# Fitting a nanobody to a Pisolithus protein

A phenylalanine on a helix, flanked by isoleucines and a tyrosine, marks this site on a heterokaryon incompatibility domain-containing protein from the fungus Pisolithus. The binder is a nanobody, with three binding loops (CDR1, CDR2 and CDR3) on a supporting framework. All structures and binding outcomes here are computed, not measured.

The target sequence, possibly a single domain: MKLLNVEAVLDQDKGITHARPEIITELDDQTTRYAILSHRWGAEVSYEEMIGLMKMEEHEREEIRQRQGYRKIIKSCEQAMKDGYKWLWNDTCCIDKRSSSELSEAINSIFRWYRNAQVCYTYLHDLDRPTLPPR

The starting nanobody: EVQLQASGGGLVQAGGSLRLSCAASRSLRSILISGWYRQAPGKQRELVASILHTGMTYYPDSVKGRFAISRDNAENTVYLQMNSLKPEDTAVYYCNTLASSRRDFWGQGTQVTVSS

A model of the two together, with the target as the first chain:
């Protein structure tokens, strides 16, 4: 599964960019501790938009950063860091829907990915109180 | 104890439709994901539809465009609308719900038989 690197996403949002790891990494859901963001709010951000954000012209980048979908990702990364998670999953930006193999994997694995998550953030204004019980 | 009751199966001719229902015996707190699985004799159980608490749905290619999952929270019921049914869709269909308590709830199966 593809996972957002919480620290890399927050650094990129603050304009801190170096030869850093990619903001999205392929990891194994059975051996990785991660949070899930399961909330949809307004205009979402796709995989392609998320990975391409820093290569866009300023006006395109700013349009994406103003989307509620982008703001929820940032707030969820902040909560994940506070909760001690390095990795965050989100269905809109962690699945490359242009790839038929990734889409097929997601379809066949989505129940397991939710089951194996350490926490699920399902409500943006309650990001300090996740809905998933402890394992 | 929460119990899931699957119903709506039966015998139908190819090209026909069925609507499966999965009713919970009482309201489940903090549902994360619900889904429908099917199992034909001698085969592994396979996922045919899932619905997240956000309303997002996922389908394998074998049923995409023919099956539609939905949820009625007021009735604590998950539905599977099956259209353009094929003999290959013949199986026992099971519903499943994952709650935030990390408990999986499974319904008893309902038989769907699609004849030529």
């Amino acid at each position: 599964m593809k996972l957002l690197n919480v620290e890399a996403v927050l650094d990129q949002d603050k304009g801190i960019t170096h030869a850093r790891p990619e903001i999205i990494t392929e990891l194994d859901d059975q051996t990785t501790r991660y949070a899930i963001l399961s909330h949809r709010w307004g205009a979402e951000v796709s995989y392609e938009e998320m990975i391409g954000l820093m290569k866009m012209e300023e006006h395109e980048r700013e349009e994406i950063r103003q989307r509620q979908g982008y703001r929820k990702i940032i707030k969820s990364c902040e909560q994940a860091m506070k909760d001690g998670y390095k990795w965050l999953w989100n269905d809109t930006c962690c699945i490359d829907k242009r790839s038929s193999s990734e889409l097929s994997e997601a379809i066949n694995s989505i129940f397991r990915w939710y089951r194996n998550a350490q926490v699920c953030y399902t409500y943006l204004h309650d990001l300090d109180r996740p809905t998933l019980p402890p394992r | 104890e929460v119990q899931l009751q699957a119903s709506g199966g039966g015998l139908v001719q190819a090209g026909g439709s069925l609507r499966l229902s999965c009713a919970a015996s009482r309201s489940l707190r903090s549902i994360l994901i619900s889904g429908w699985y099917r199992q034909a004799p001698g085969k592994q159980r396979e996922l045919v539809a899932s619905i997240l608490h956000t309303g997002m749905t996922y389908y394998p290619d074998s049923v995409k465009g023919r099956f539609a999952i939905s949820r009625d929270n007021a009735e604590n019921t998950v539905y599977l609308q099956m259209n353009s049914l094929k003999p290959e869709d013949t199986a026992v269909y099971y519903c499943n719900t994952l709650a935030s308590s990390r408990r999986d709830f499974w319904g008893q199966g309902t038989q769907v038989t699609v004849s030529s």

Numbering runs sequentially along each chain and follows no antibody scheme. Every swap is made in the running best, initially the starting nanobody.

## CDR1 and the target helix

What does I33T in CDR1 do in trial 1?

Prediction: It weakens binding greatly and is dropped. The binder's Ile33 rests against target Ile110 and Phe111, whereas the threonine variant cannot be placed reliably. A shorter side chain bearing a hydroxyl probably suits this oily surface poorly.

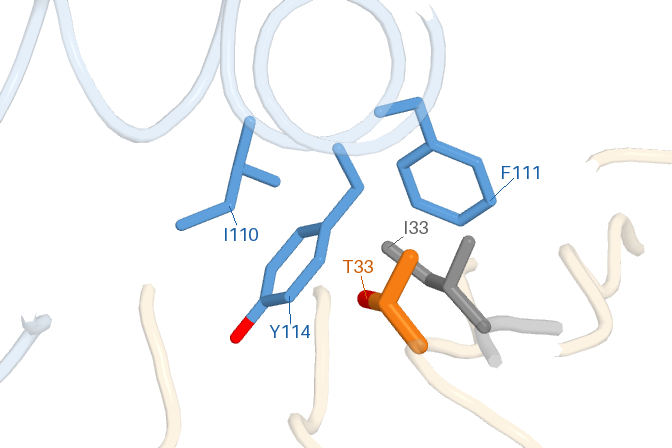
I33T near target Ile110, Phe111 and Tyr114, with the old side chain gray, the new one orange and target residues blue. Each close-up shows one of several predicted models, with close polar atoms joined by dashes; the text follows the consensus of the predictions, so the two can differ.

How does I33V fare in trial 2?

Prediction: Binding weakens, though less than with threonine. Valine still meets target Phe111 but trades Ile110 for Tyr114, and the binder's Thr54 and Arg102 lose some packing. Together, these trials suggest that both nonpolar character and reach matter here. Ile33 stays.

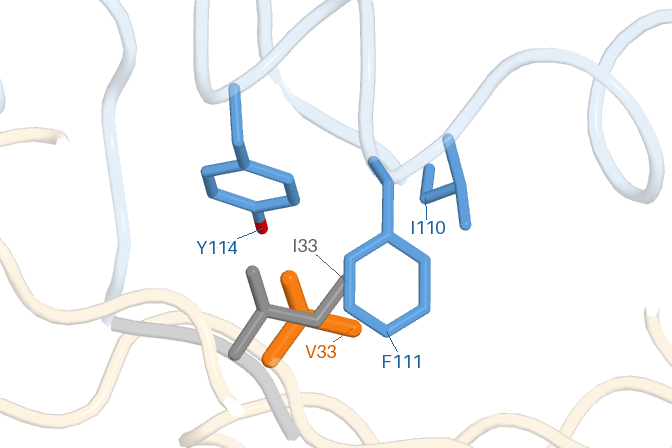
I33V beside target Ile110, Phe111 and Tyr114.

## The loops around the helix

What follows from S30T/R102K in trial 3?

Prediction: Binding is essentially unchanged, and neither swap is kept. In CDR1, Ser30 only grazes target Thr131, and threonine finds no lasting partner. In CDR3, lysine preserves arginine's hydrogen bond to the backbone of target Ala117 while leaning on Arg115 instead of Pro133. Either long, positive side chain seems to serve.

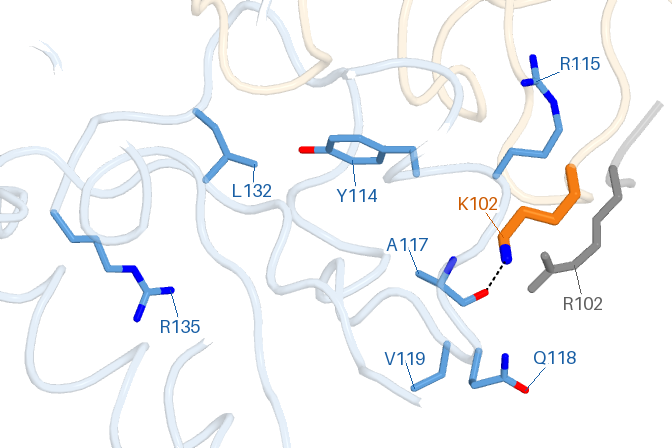
R102K with target residues including Arg115, Ala117 and Gln118.

What happens with T54S/L98V in trial 4?

Prediction: The pair strengthens binding and enters the running best. In CDR2, Thr54 lies against target Ser38, His39 and Arg40; serine instead hydrogen-bonds to Asp91. In CDR3, Leu98 touches target Phe111, Tyr114 and Arg115, while valine retains only Phe111. The new polar bond may outweigh the lost packing, but neither swap is tested alone.

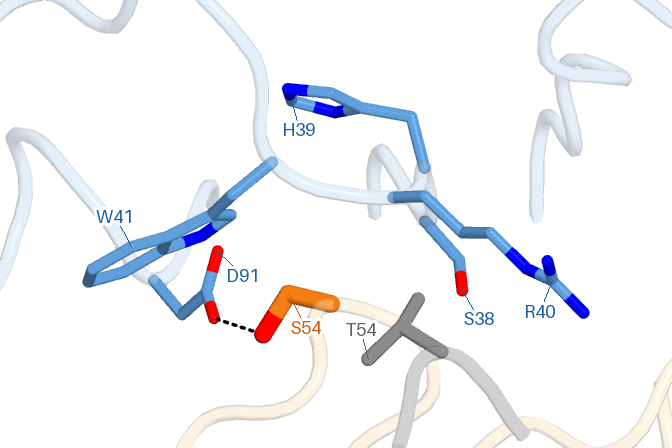
T54S among target Ser38, His39, Arg40, Trp41 and Asp91.

Does S34D/Y59N change anything in trial 5?

Prediction: It weakens binding sharply and is discarded. Ser34 in CDR1 and Tyr59 in CDR2 merely brush target Phe111 and Ile107, respectively, and the variant has no dependable pose. Burying aspartate's charge beside an aromatic ring could be costly, although losing the tyrosine may also matter.

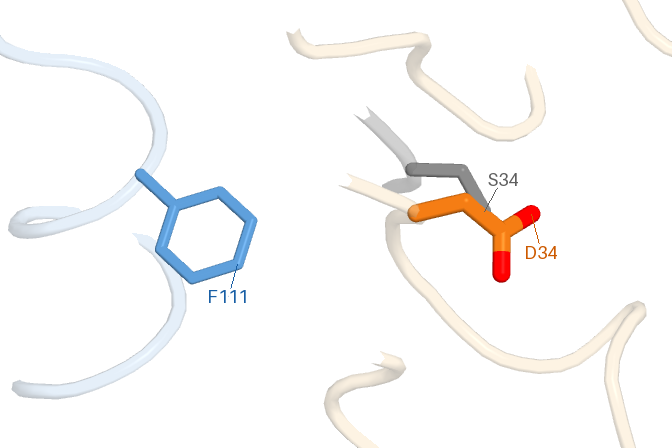
S34D next to target Phe111.

## CDR2 and its surroundings

Where does R29D/Y58L lead in trial 6?

Prediction: Binding strengthens, and both swaps carry forward. In CDR2, Tyr58 contacts target Leu103, Ile107 and Ile110; leucine covers Ala106, Ile107 and Ile110, plausibly a neater fit to this aliphatic patch. Position 29 in CDR1 has no stable contact before or after. The binder's His53 also gains a hydrogen bond to target Ser38, so the source of the gain is uncertain.

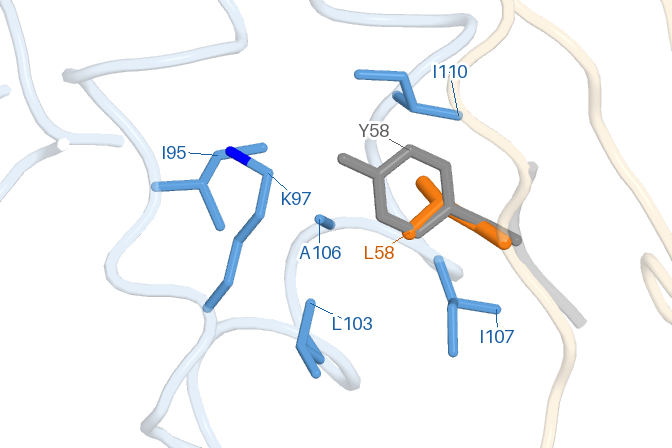
Y58L with target residues including Leu103, Ala106, Ile107 and Ile110.

What comes of H53R/L58Y in trial 7?

Prediction: These CDR2 swaps weaken binding, so the running best stands. His53 hydrogen-bonds to target Ser38 and touches His39; arginine gives up both to lie against Arg40, another positive residue. The restored Tyr58 reaches target Leu103 but leaves Ala106 and Ile107, and the binder's Ser54 and Met56 lose contact with target Trp41. Either swap could be responsible.

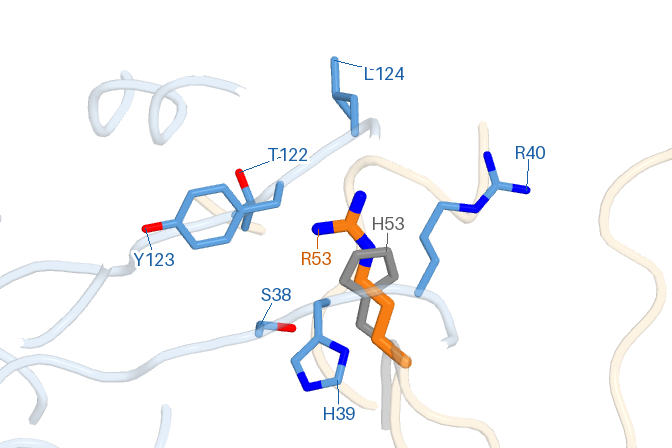
H53R near target Ser38, His39 and Arg40.

What is the effect of L52S in trial 8?

Prediction: This lone CDR2 swap strengthens binding and is kept. Leu52 presses against target Asp91, Ile110 and Tyr114, whereas serine hydrogen-bonds to Asp91. A hydroxyl is probably a better neighbor for that carboxylate than a hydrocarbon is. Packing shifts too: binder Ser50 and Val98 pick up target Phe111 and Tyr114, respectively, while some contact with His39 and Trp41 disappears.

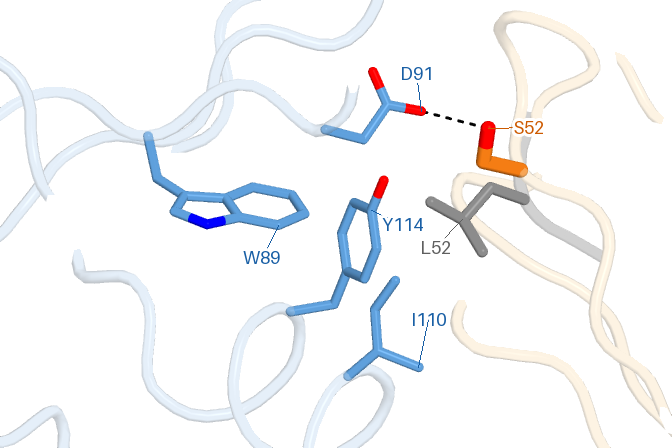
L52S among target Trp89, Asp91, Ile110 and Tyr114.

How does the nanobody respond to L58A/N96V in trial 9?

Prediction: Binding weakens greatly, and the pair is dropped. Binder Leu58 covers target Ala106 and Ile110, while alanine scarcely reaches Ile107. Position 96 in CDR3 meets target Phe111 as either residue. Lost hydrophobic coverage at 58 is the more visible explanation, though the swaps are not separated.

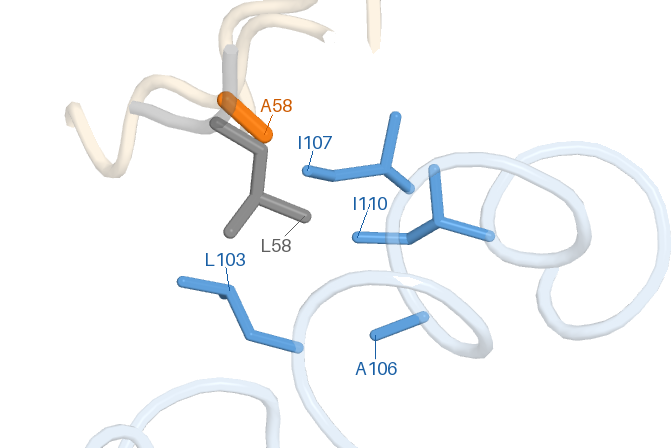
L58A facing target Leu103, Ala106, Ile107 and Ile110.

What about Y59F in trial 10?

Prediction: Binding stays about level, and Tyr59 remains. Either ring at this CDR2 position only skims target Ile107, so the tyrosine hydroxyl appears to add little.

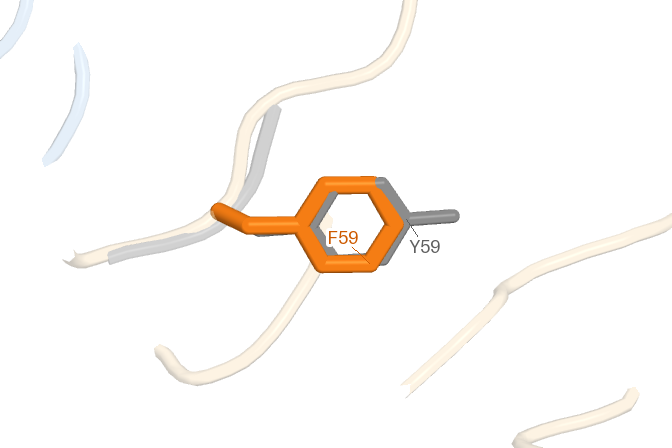
Y59F, with no target residue near enough to draw.

## CDR1 beside the target strands

What does L32I/D104E bring in trial 11?

Prediction: There is no appreciable change in binding, and the running best holds. In CDR1, isoleucine keeps leucine's contacts with target Tyr114 and Cys120 and adds Ser38. In CDR3, glutamate maintains aspartate's salt bridge to target Arg115, although binder Val98 loses touch with that arginine. Both swaps conserve chemistry, which may explain the tie.

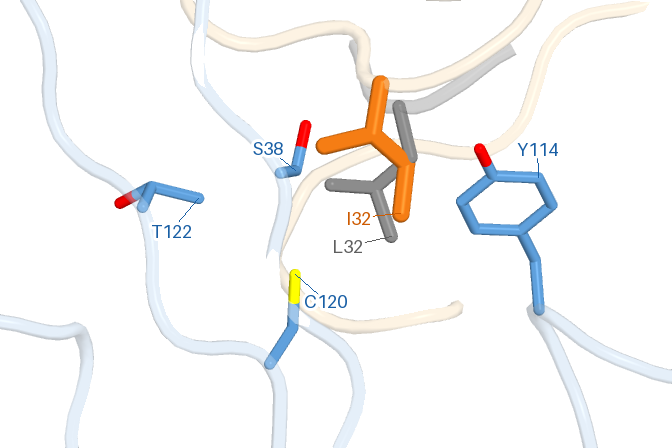
L32I beside target Ser38, Tyr114, Cys120 and Thr122.

And L32F in trial 12?

Prediction: It weakens binding, so Leu32 stays. Phenylalanine touches target Ser38, Tyr114 and Cys120 just as isoleucine does, so the contacts alone do not explain the loss. The larger, rigid ring may fit less comfortably.

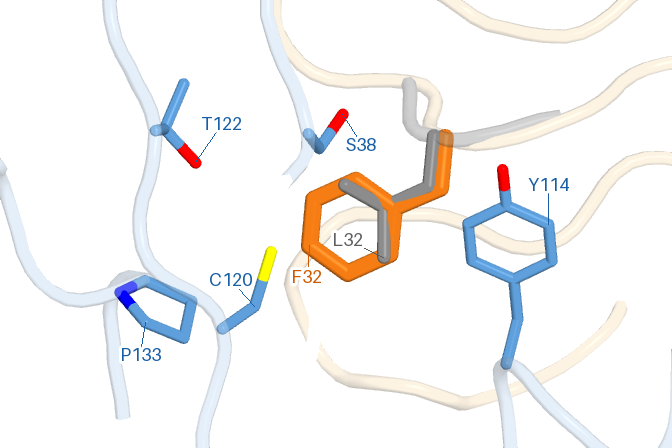
L32F beside target Ser38, Tyr114, Cys120, Thr122 and Pro133.

## Across the binding face

How does S34D/S54L/S100K turn out in trial 13?

Prediction: Binding weakens severely, and nothing is kept. No trustworthy pose emerges. In the running best, Ser54 hydrogen-bonds to target Asp91 and the His39 backbone, Ser100 in CDR3 rests on target Pro133, and Ser34 grazes target Phe111. Leucine removes a bonding hydroxyl, lysine adds a charge, and Asp34 again accompanies a large loss, but the blame cannot be divided.

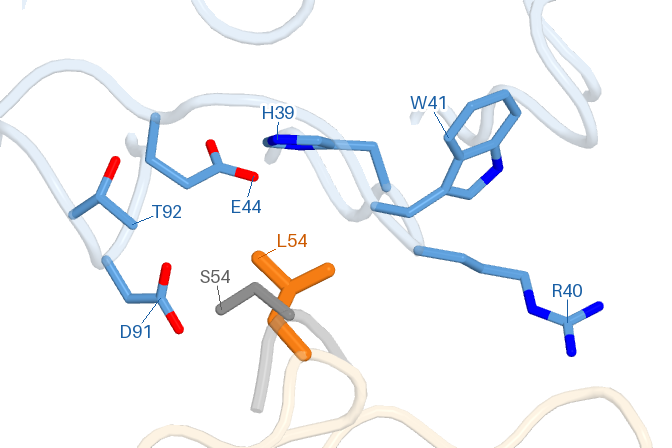
S54L with target residues including His39, Trp41 and Asp91.

What results from G35H/S50N in trial 14?

Prediction: The pair weakens binding greatly and is set aside. In CDR1, histidine settles against target Phe111, which glycine hardly reaches. In CDR2, asparagine loses serine's contact with that ring and only brushes target Ile110. Binder Ile33 and Tyr37 also lose Phe111, suggesting that the added bulk disrupts the pocket around it.

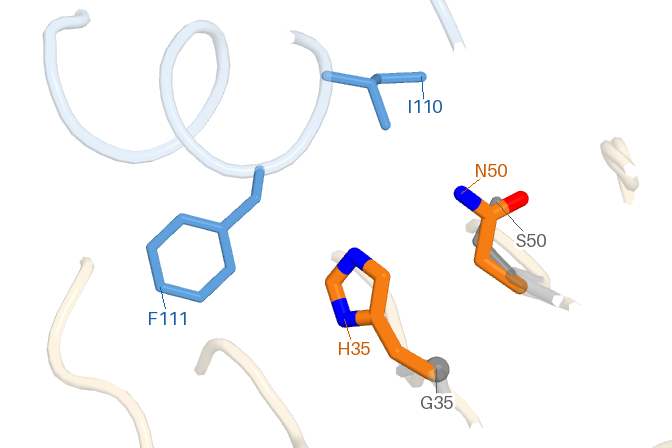
G35H/S50N near target Ile110 and Phe111.

How does L32I/S34P/L58G compare in trial 15?

Prediction: It weakens binding by a wide margin and is rejected. The variant cannot be positioned with confidence. Ile32 is tolerated in trial 11, so suspicion falls on the others: proline may distort the binder's backbone near target Phe111, and glycine removes the side chain covering target Ala106 and Ile110.

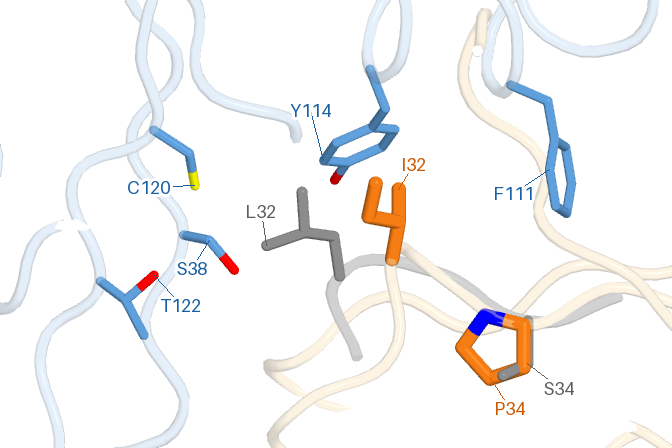
L32I/S34P laid onto the earlier design's pose, with target Ser38, Phe111, Tyr114, Cys120 and Thr122.

What does L32E/L58D/S101T do in trial 16?

Prediction: Binding weakens drastically, leaving the running best in place. With no reliable pose, only the old contacts offer clues. Acids replace the leucines facing target Tyr114 and Cys120 on one side and Ala106 and Ile110 on the other, probably putting charge against nonpolar surfaces. Ser101 in CDR3 has only glancing contact with target Pro133.

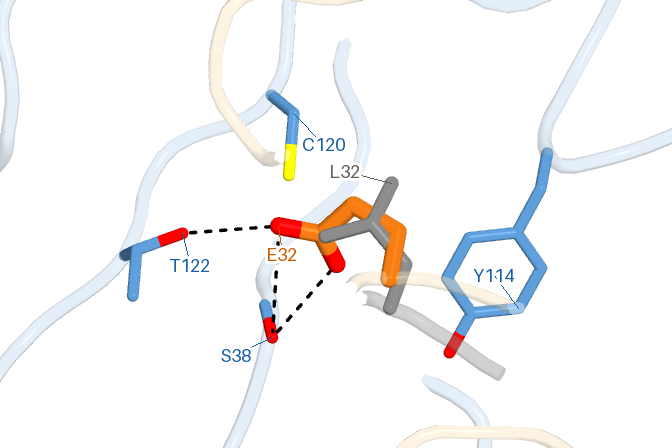
L32E near target Ser38, Tyr114, Cys120 and Thr122.

What happens with S34A/S54G/D104E in trial 17?

Prediction: Binding strengthens, and all three swaps are kept. Gly54 gives up serine's bond to target Asp91 but makes backbone hydrogen bonds with Trp41 as well as His39. Glycine's flexibility may let CDR2 settle closer, since binder His53 and Met56 also gain contacts there. Ala34 still just grazes target Phe111, and Glu104 retains the salt bridge to target Arg115. No swap is isolated as the cause.

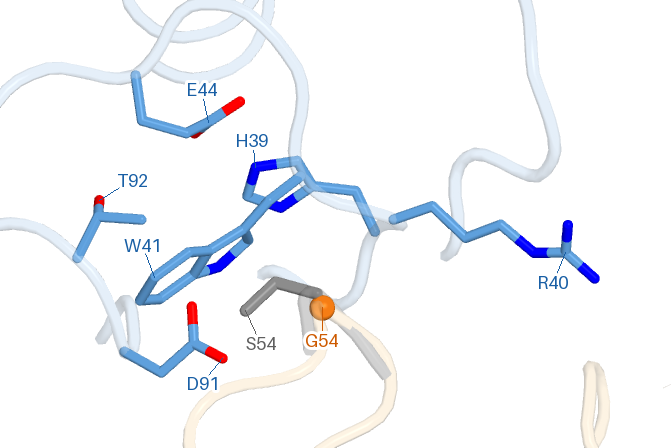
S54G with target residues including His39, Arg40, Trp41 and Asp91.

## The whole interface

The overall best comes from trial 17 and is predicted to bind far more strongly than the start. It carries R29D/S34A/L52S/T54G/Y58L/L98V/D104E.

Its sequence: EVQLQASGGGLVQAGGSLRLSCAASRSLDSILIAGWYRQAPGKQRELVASISHGGMTLYPDSVKGRFAISRDNAENTVYLQMNSLKPEDTAVYYCNTVASSRREFWGQGTQVTVSS

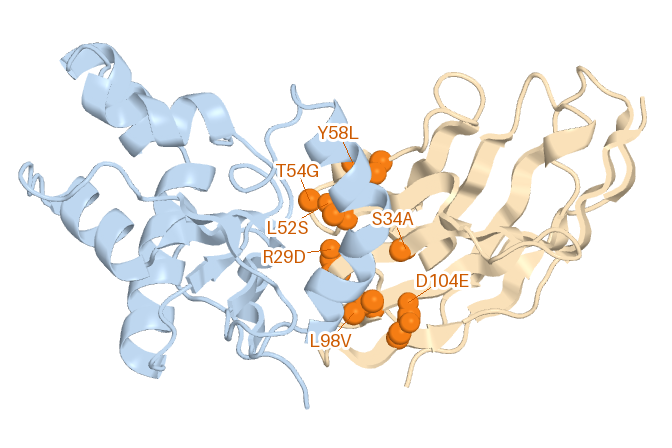
The whole final complex, with the target pale blue, the binder pale orange and side chains that differ from the start as orange spheres.

What does this target want from a binder?

Along the target helix, the predictions favor medium-sized aliphatic side chains: isoleucine at binder position 33 against Ile110, Phe111 and Tyr114, leucine at 58 over Ala106, Ile107 and Ile110, and leucine or isoleucine at 32 against Tyr114 and Cys120. The binder's Tyr37, Leu47, Ser50, Asn96 and Val98 complete the pocket for target Phe111, with small residues at 34 and 35 apparently leaving it room.

In CDR2, they favor hydrogen bonding at close range: Ser52 to target Asp91, His53 to target Ser38, and the Gly54 backbone to target His39 and Trp41. At the rim, an acid at 104 pairs with target Arg115. Binder Asp29 also bridges to target Arg40 in the final model, though not when first introduced.

The predictions disfavor a shorter or polar residue at 33, phenylalanine at 32 and leucine at 52. Combined swaps also argue, less directly, against charge at 32, 34 or 58, proline at 34, a tiny residue at 58, and extra bulk at 35, 50, 53 or 54.